User: What surface does this minibinder cover on its target, a ubiquitin-like protein from Gloeophyllaceae?

Target: MTDDPPSTSASPKKPALQIQLIFQNNVIPFRVRPNTPARKFLDTALNMWHLDRGSVRFVYNGKRVREEDTPEQLGMENGDEVDVLIEQFGGSSS

Starting binder: SMERKIPKFIAKVTDIIDERVENIKDDKEKEKVLKKFEKIYKKNGFEAELGKKGNYFYFRLRKTGFSRNYFVIIQ

In silico complex, binder last:
């Protein structure tokens, strides 16, 4: 009996990946899927850090991450980082 | 080190969870399955909490003795 598996690489599922959200000196790793809408892990991080959505922006690879983006649309790889940055209002103060 | 082993363990369990719940549409049925995985995490030395935010589930995990929280987002 050979392993007929299906070994064929036909349709292997894309594995989950770990990304880290970074806010100042705090890091939260998230296990997500390549098709997970970003709102799921962005909202979870906001809740964990008690941040309002309007008070921060999320940046990956120099681009703002939108809630409907997915890791595969953004080209994320395992171990990649998303920066959580305070929105500045009223210009710089110091 | 243990910091490298923890993500590997979580990754393995996440793959199993994905397989187990990918075709479950009902939140009540999905939660029943996820509660079993919560117990599996606990049996493997994690403080584990199954949570729900809006329309998705997640796990908040912390290996006993370590400070870092890990989140697993469930589709």
């Amino acid at each position: 009996m050979t392993d007929d598996p299906p070994s064929t690489s036909a349709s292997p599922k894309k594995p989950a990946l770990q990304i880290q959200l970074i806010f100042q000196n705090n890091v939260i790793p998230f296990r997500v899927r390549p098709n997970t809408p970003a709102r799921k892990f962005l909202d979870t991080a906001l809740n964990m850090w008690h941040l309002d959505r309007g008070s921060v922006r999320f940046v990956y690879n120099g681009k703002r991450v939108r809630e409907e983006d997915t890791p595969e649309q953004l080209g994320m790889e395992n171990g990649d980082e998303v920066d959580v940055l305070i929105e500045q209002f009223g210009g710089s103060s110091s | 080190s243990m910091e490298r082993k923890i993500p590997k363990f979580i990754a393995k369990v996440t793959d199993i969870i994905d397989e187990r719940v990918e075709n479950i549409k009902d939140d009540k049925e999905k939660e029943k399955v996820l509660k079993k995985f919560e117990k599996i995490y606990k049996k493997n030395g994690f403080e584990a909490e199954l949570g729900k935010k809006g329309n998705y589930f997640y796990f908040r995990l912390r290996k006993t003795g370590f400070s870092r929280n890990y989140f697993v987002i469930i589709q």

Expert: It covers an exposed strand and the neighbouring helix. The binder's third strand pairs with the backbone of target P29 and R31, setting side chains against target F30, F41, T44 and M48. Its first helix faces target K13, R31 and R33. All structures and binding effects here are computed predictions, not experimental findings.

Each trial mutates the parent sequence, the best binder so far.

User: Would you expect R to Y at position 68 to help the binder engage the target?

Expert: No, it should hinder engagement. Either loop residue rests on target P29, and binder R4 gains contacts with target Q18 and V27, so the contacts don't explain the decline.

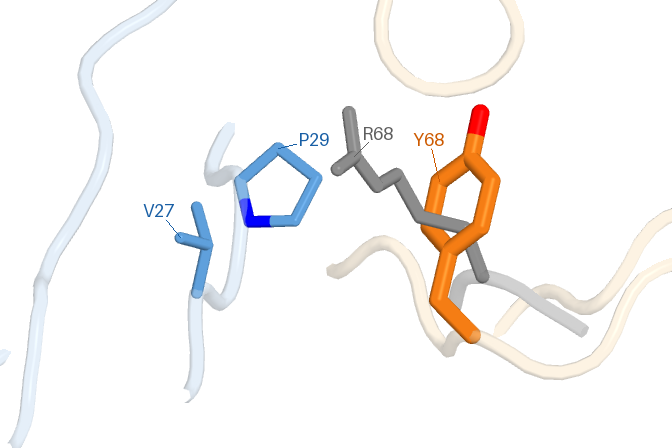
R to Y at position 68 beside target V27 and P29, with the old side chain gray, the new one orange and target residues blue. In every panel, a dashed line is a polar contact in that particular model; the discussion ignores those that don't recur across predictions.

User: Does V to D at position 72 make the binder less effective?

Expert: Yes, far less effective, by prediction. Valine in the third strand lies against target R31. Aspartate instead meets target V27, I28, M48 and W49 in a different pose. Its poor fit to strands may upset the original pairing.

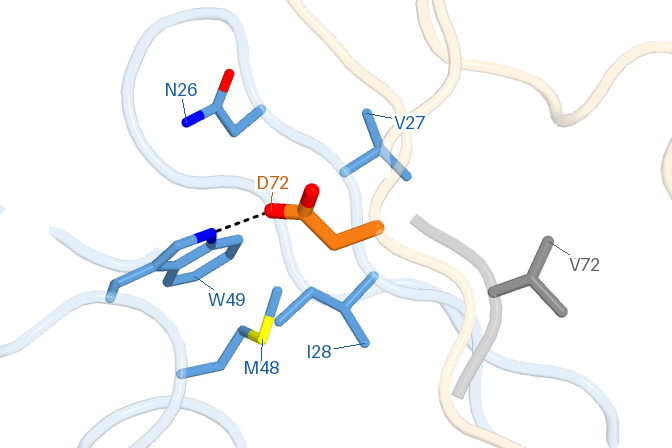
V to D at position 72, with the old binder laid onto the new pose, near target V27, I28, M48 and W49.

User: With Y to E at position 56, does the binder become less sticky?

Expert: Yes, it is predicted to be far less sticky. The second-strand tyrosine leans on target K40 and hydrogen-bonds to its backbone and to target T44. Glutamate yields no reliable pose, perhaps because a shorter, charged side chain cannot replace the ring.

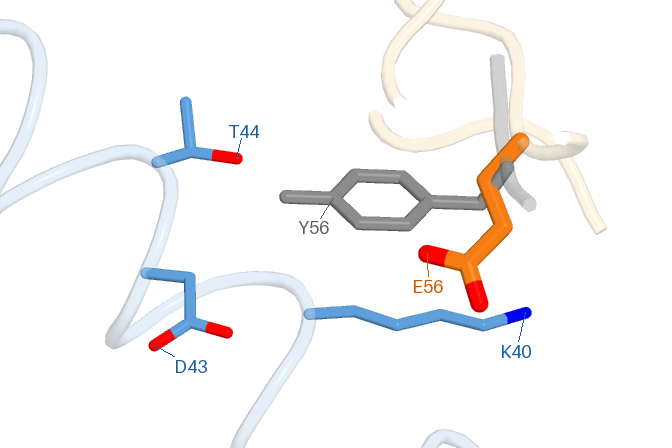
Y to E at position 56, with target K40, D43 and T44.

User: Would you expect K to L at position 53 to help engagement?

Expert: Yes, it should help greatly, and L53 joins the parent sequence. Both residues touch target D43 from the first strand. Leucine may offer the target helix a better nonpolar surface, though the unchanged contact leaves the cause uncertain.

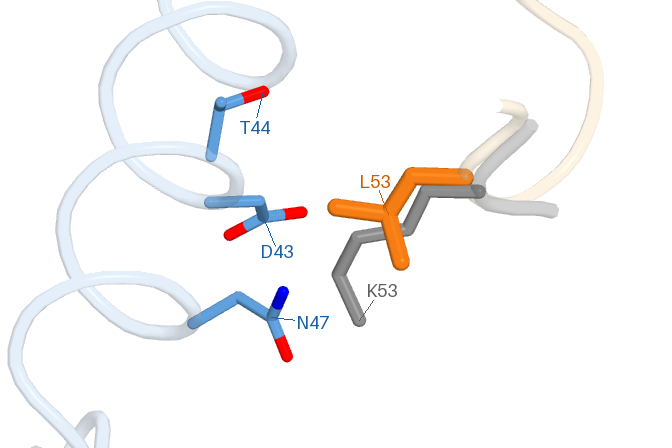
K to L at position 53, with target D43, T44 and N47.

User: Does D to N at position 18 render the binder less effective?

Expert: No, it is modelled as about equally effective, and the parent sequence stays. This helix residue loses its salt bridge to target R33 but still touches it, while binder Q75 gains a hydrogen bond to target K40. The charge seems dispensable here.

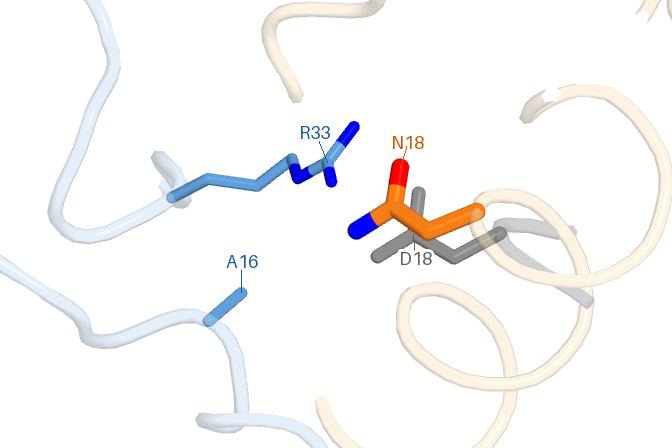
D to N at position 18, with target A16 and R33.

User: Is the binder less sticky with F to T at position 71?

Expert: Yes, far less in the prediction. Threonine keeps the third strand's backbone bonds and touches target F30 and M48, but loses the ring's reach to target I28 and T44. Binder Y58 newly meets target M48, apparently without compensating.

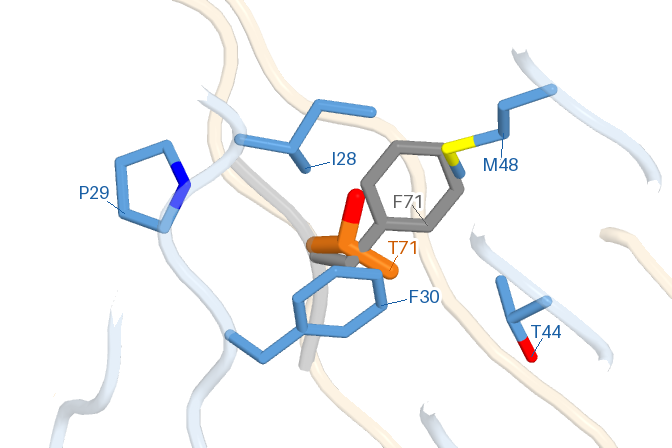
F to T at position 71, with target I28, F30, T44 and M48.

User: Should I to F at position 10 help engagement?

Expert: No, it is expected to hinder it. Isoleucine only grazes target R31, phenylalanine makes no lasting contact, and binder A11 loses its contact with R31. The larger ring may nudge the binder's helix.

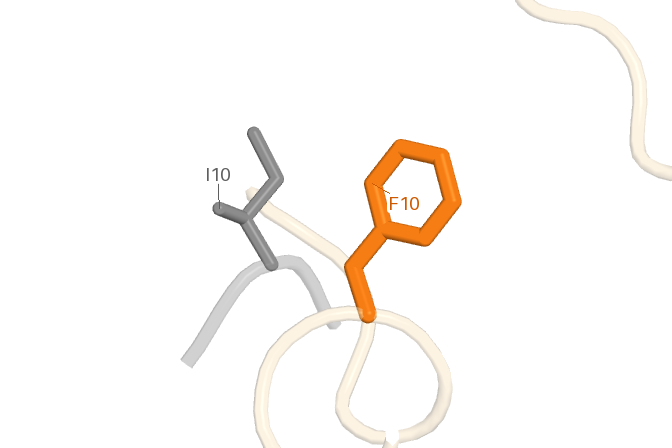
I to F at position 10, with the old binder laid onto the new pose and no target residue close enough to draw.

User: Do Y to T at position 70 and F to H at position 71 make the binder less effective?

Expert: Yes, predicted binding is far worse. Binder Y70 covers target P29, while F71 lies between the target's strand and helix. Making both more polar leaves no dependable pose, and neither mutation can be blamed alone.

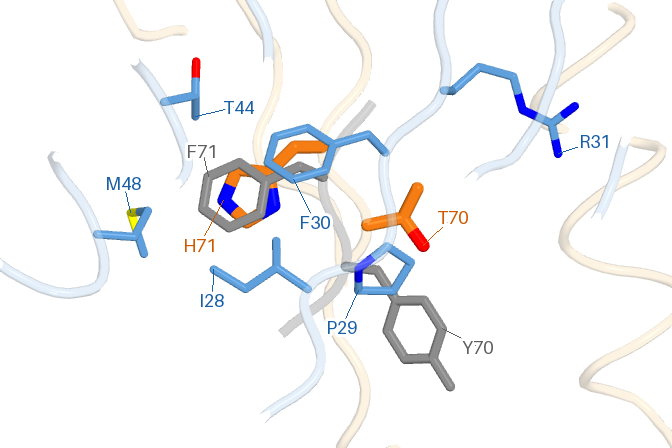
Y to T at position 70 and F to H at position 71, with target I28, P29, F30, R31, T44 and M48.

User: With R to I at position 68 and F to A at position 71, does it become less sticky?

Expert: No, it is predicted to become stickier, and both mutations enter the parent sequence. I68 still touches target P29. A71 keeps the backbone bonds and target F30, giving up I28, T44 and M48. Meanwhile, binder L53 gains target T44 and N47, and binder Y58 gains T44.

The binder's sheet may settle closer to the target helix. Yet threonine also shrinks position 71 and fares badly, so size alone is no explanation, and neither mutation earns separate credit.

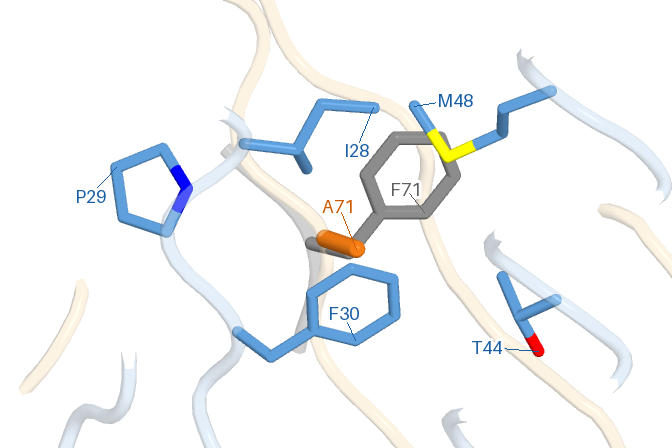
F to A at position 71, with target I28, F30, T44 and M48.

User: Would you expect Q to N at position 75 to help?

Expert: No, predicted engagement seems unaffected, so Q75 stays. The shorter terminal residue still meets target R33 but drops hydrogen bonds to target T36 and K40, suggesting these add little.

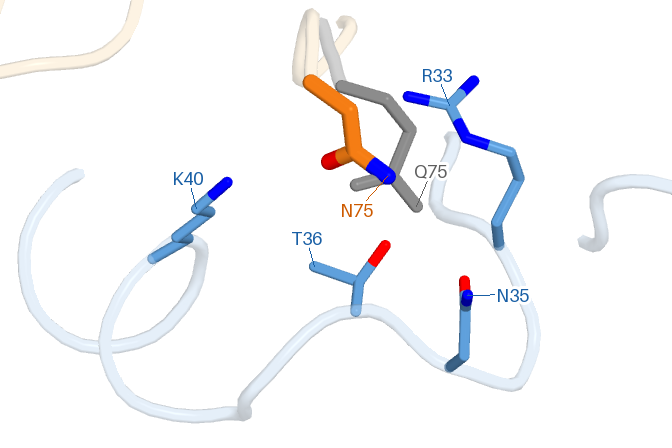
Q to N at position 75, with target R33, N35, T36 and K40.

User: Do Y to F at position 56 and N to L at position 69 render it less effective?

Expert: Yes, far less, as modelled. F56 still rests on target K40. Loop residue 69 goes from brushing target V27, I28, P29 and M48 to brushing only P29, and binder V72 loses target R31. These small changes don't clearly explain the drop or single out either mutation.

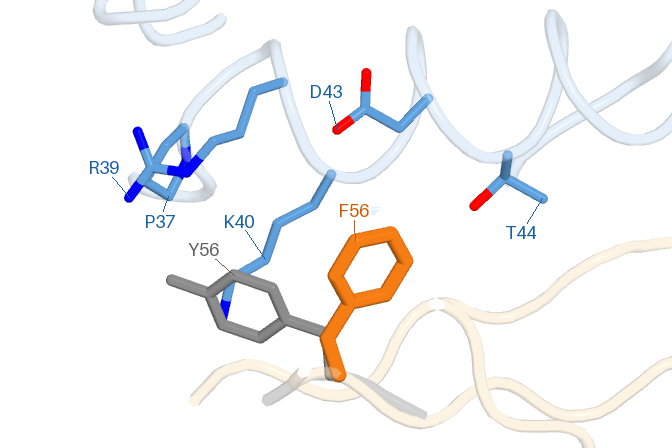
Y to F at position 56, with target K40, D43 and T44.

User: Is it less sticky with L to S at position 53 and I to Y at position 73?

Expert: Yes, it should be far less sticky. L53 lies on target T44 and N47, and third-strand I73 nestles among target F30, V32, K40, F41 and T44. The variant has no convincing pose. Serine may lose packing and tyrosine may crowd the pocket, but their effects aren't separated.

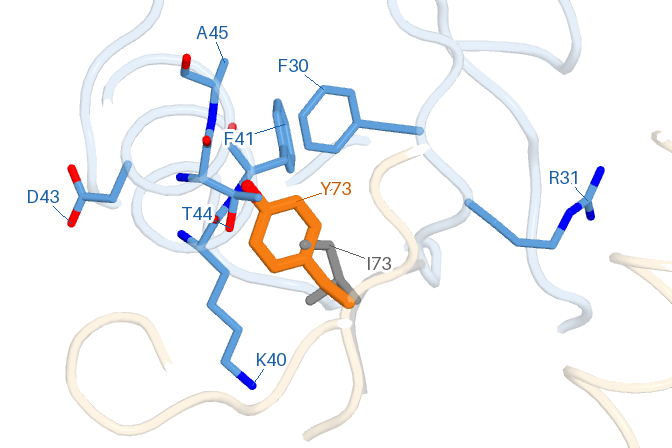
I to Y at position 73, laid onto the earlier pose, with target F30, K40, F41 and T44.

User: Would D to I at position 18 and Y to D at position 70 help engagement?

Expert: No, they are expected to hinder it greatly. I18 touches target R33 without a salt bridge, which binder E22 now supplies. D70 still meets target P29, but binder A11, L53 and I68 lose target R31, T44 and P29, respectively. Losing a ring against proline could matter, though either mutation may contribute.

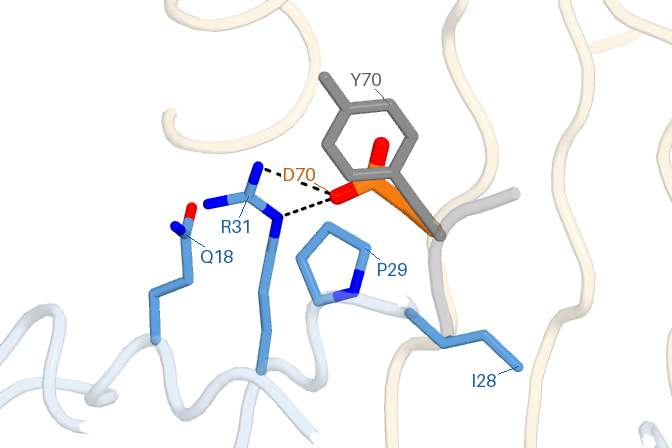
Y to D at position 70, with target Q18, I28, P29 and R31.

User: Does I to R at position 73 make it less effective?

Expert: Yes, far less, by prediction. Isoleucine fills the largely nonpolar pocket by target F30, V32 and F41, whereas arginine gives no trustworthy pose. Burying a long, charged side chain there is probably costly.

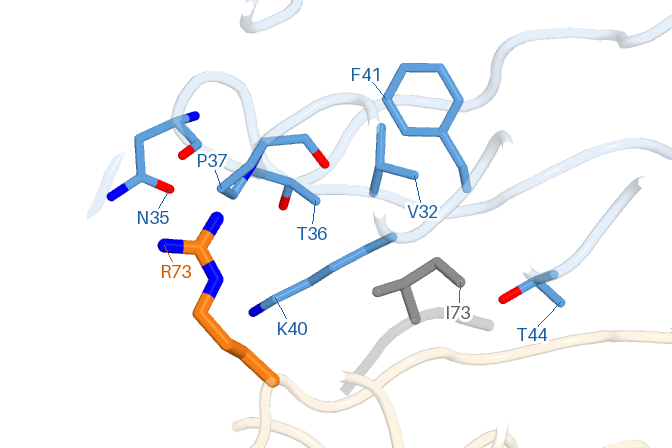
I to R at position 73, laid onto the earlier pose, with target V32, K40, F41 and T44.

User: With E to I at position 22, does it become less sticky?

Expert: Yes, computed binding is far weaker. This helix position loses its salt bridge to target K13, and the pose shifts. Binder D18, L53 and V72 lose target R33, T44 and R31, respectively, while binder R4 and I6 pick up target E81 and P29. The original charge pair may hold the helix in place.

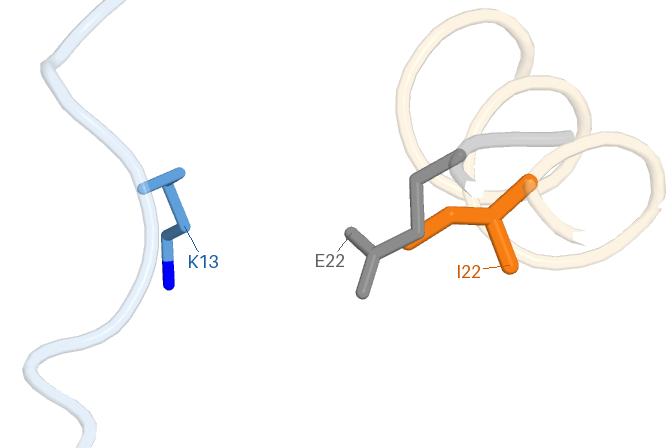
E to I at position 22, with target K13.

User: Would you expect A to R at position 71 to help engagement?

Expert: No, it should hinder it severely. Alanine pairs with the backbone of target P29 and R31. Arginine bonds instead to target V27 and M48 in a different pose, suggesting that the original site cannot accommodate it.

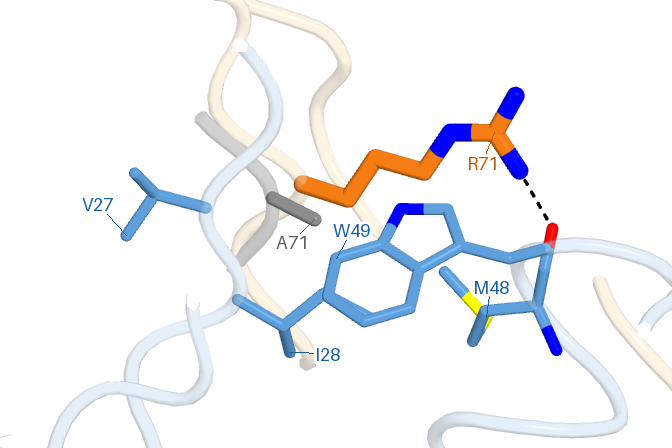
A to R at position 71, with the old binder laid onto the new pose, near target V27, I28, M48 and W49.

User: Which design comes out best?

Expert: The one combining K to L at position 53, R to I at position 68 and F to A at position 71. It is predicted to bind far better than the start, with a confidently modelled interface.

Final binder: SMERKIPKFIAKVTDIIDERVENIKDDKEKEKVLKKFEKIYKKNGFEAELGKLGNYFYFRLRKTGFSINYAVIIQ

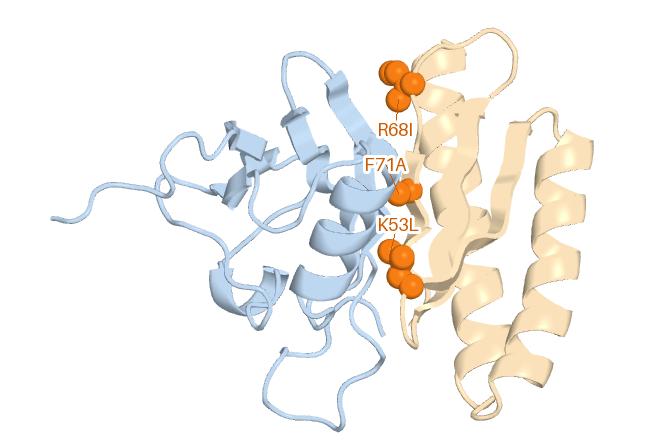
The final complex, with the target pale blue, the binder pale orange and side chains that differ from the start as orange spheres.

User: What does this target want from a binder?

Expert: The predictions favor a strand that pairs with target P29 and R31 through binder positions 71 and 73. Isoleucine suits the nonpolar pocket at 73, with valine at 72 and tyrosine at 70 alongside. At 71 they favor alanine, at least together with I68.

Against the target helix, they favor binder L53 and retain Y56 and Y58. On the binder's helix, they favor acidic E22 facing target K13, while positions 18 and 75 tolerate asparagine.

They disfavor aspartate at 72, glutamate at 56, arginine at 71 or 73, threonine at 71 and phenylalanine at 10. Extra contacts alone are no guide, as tyrosine at 68 shows.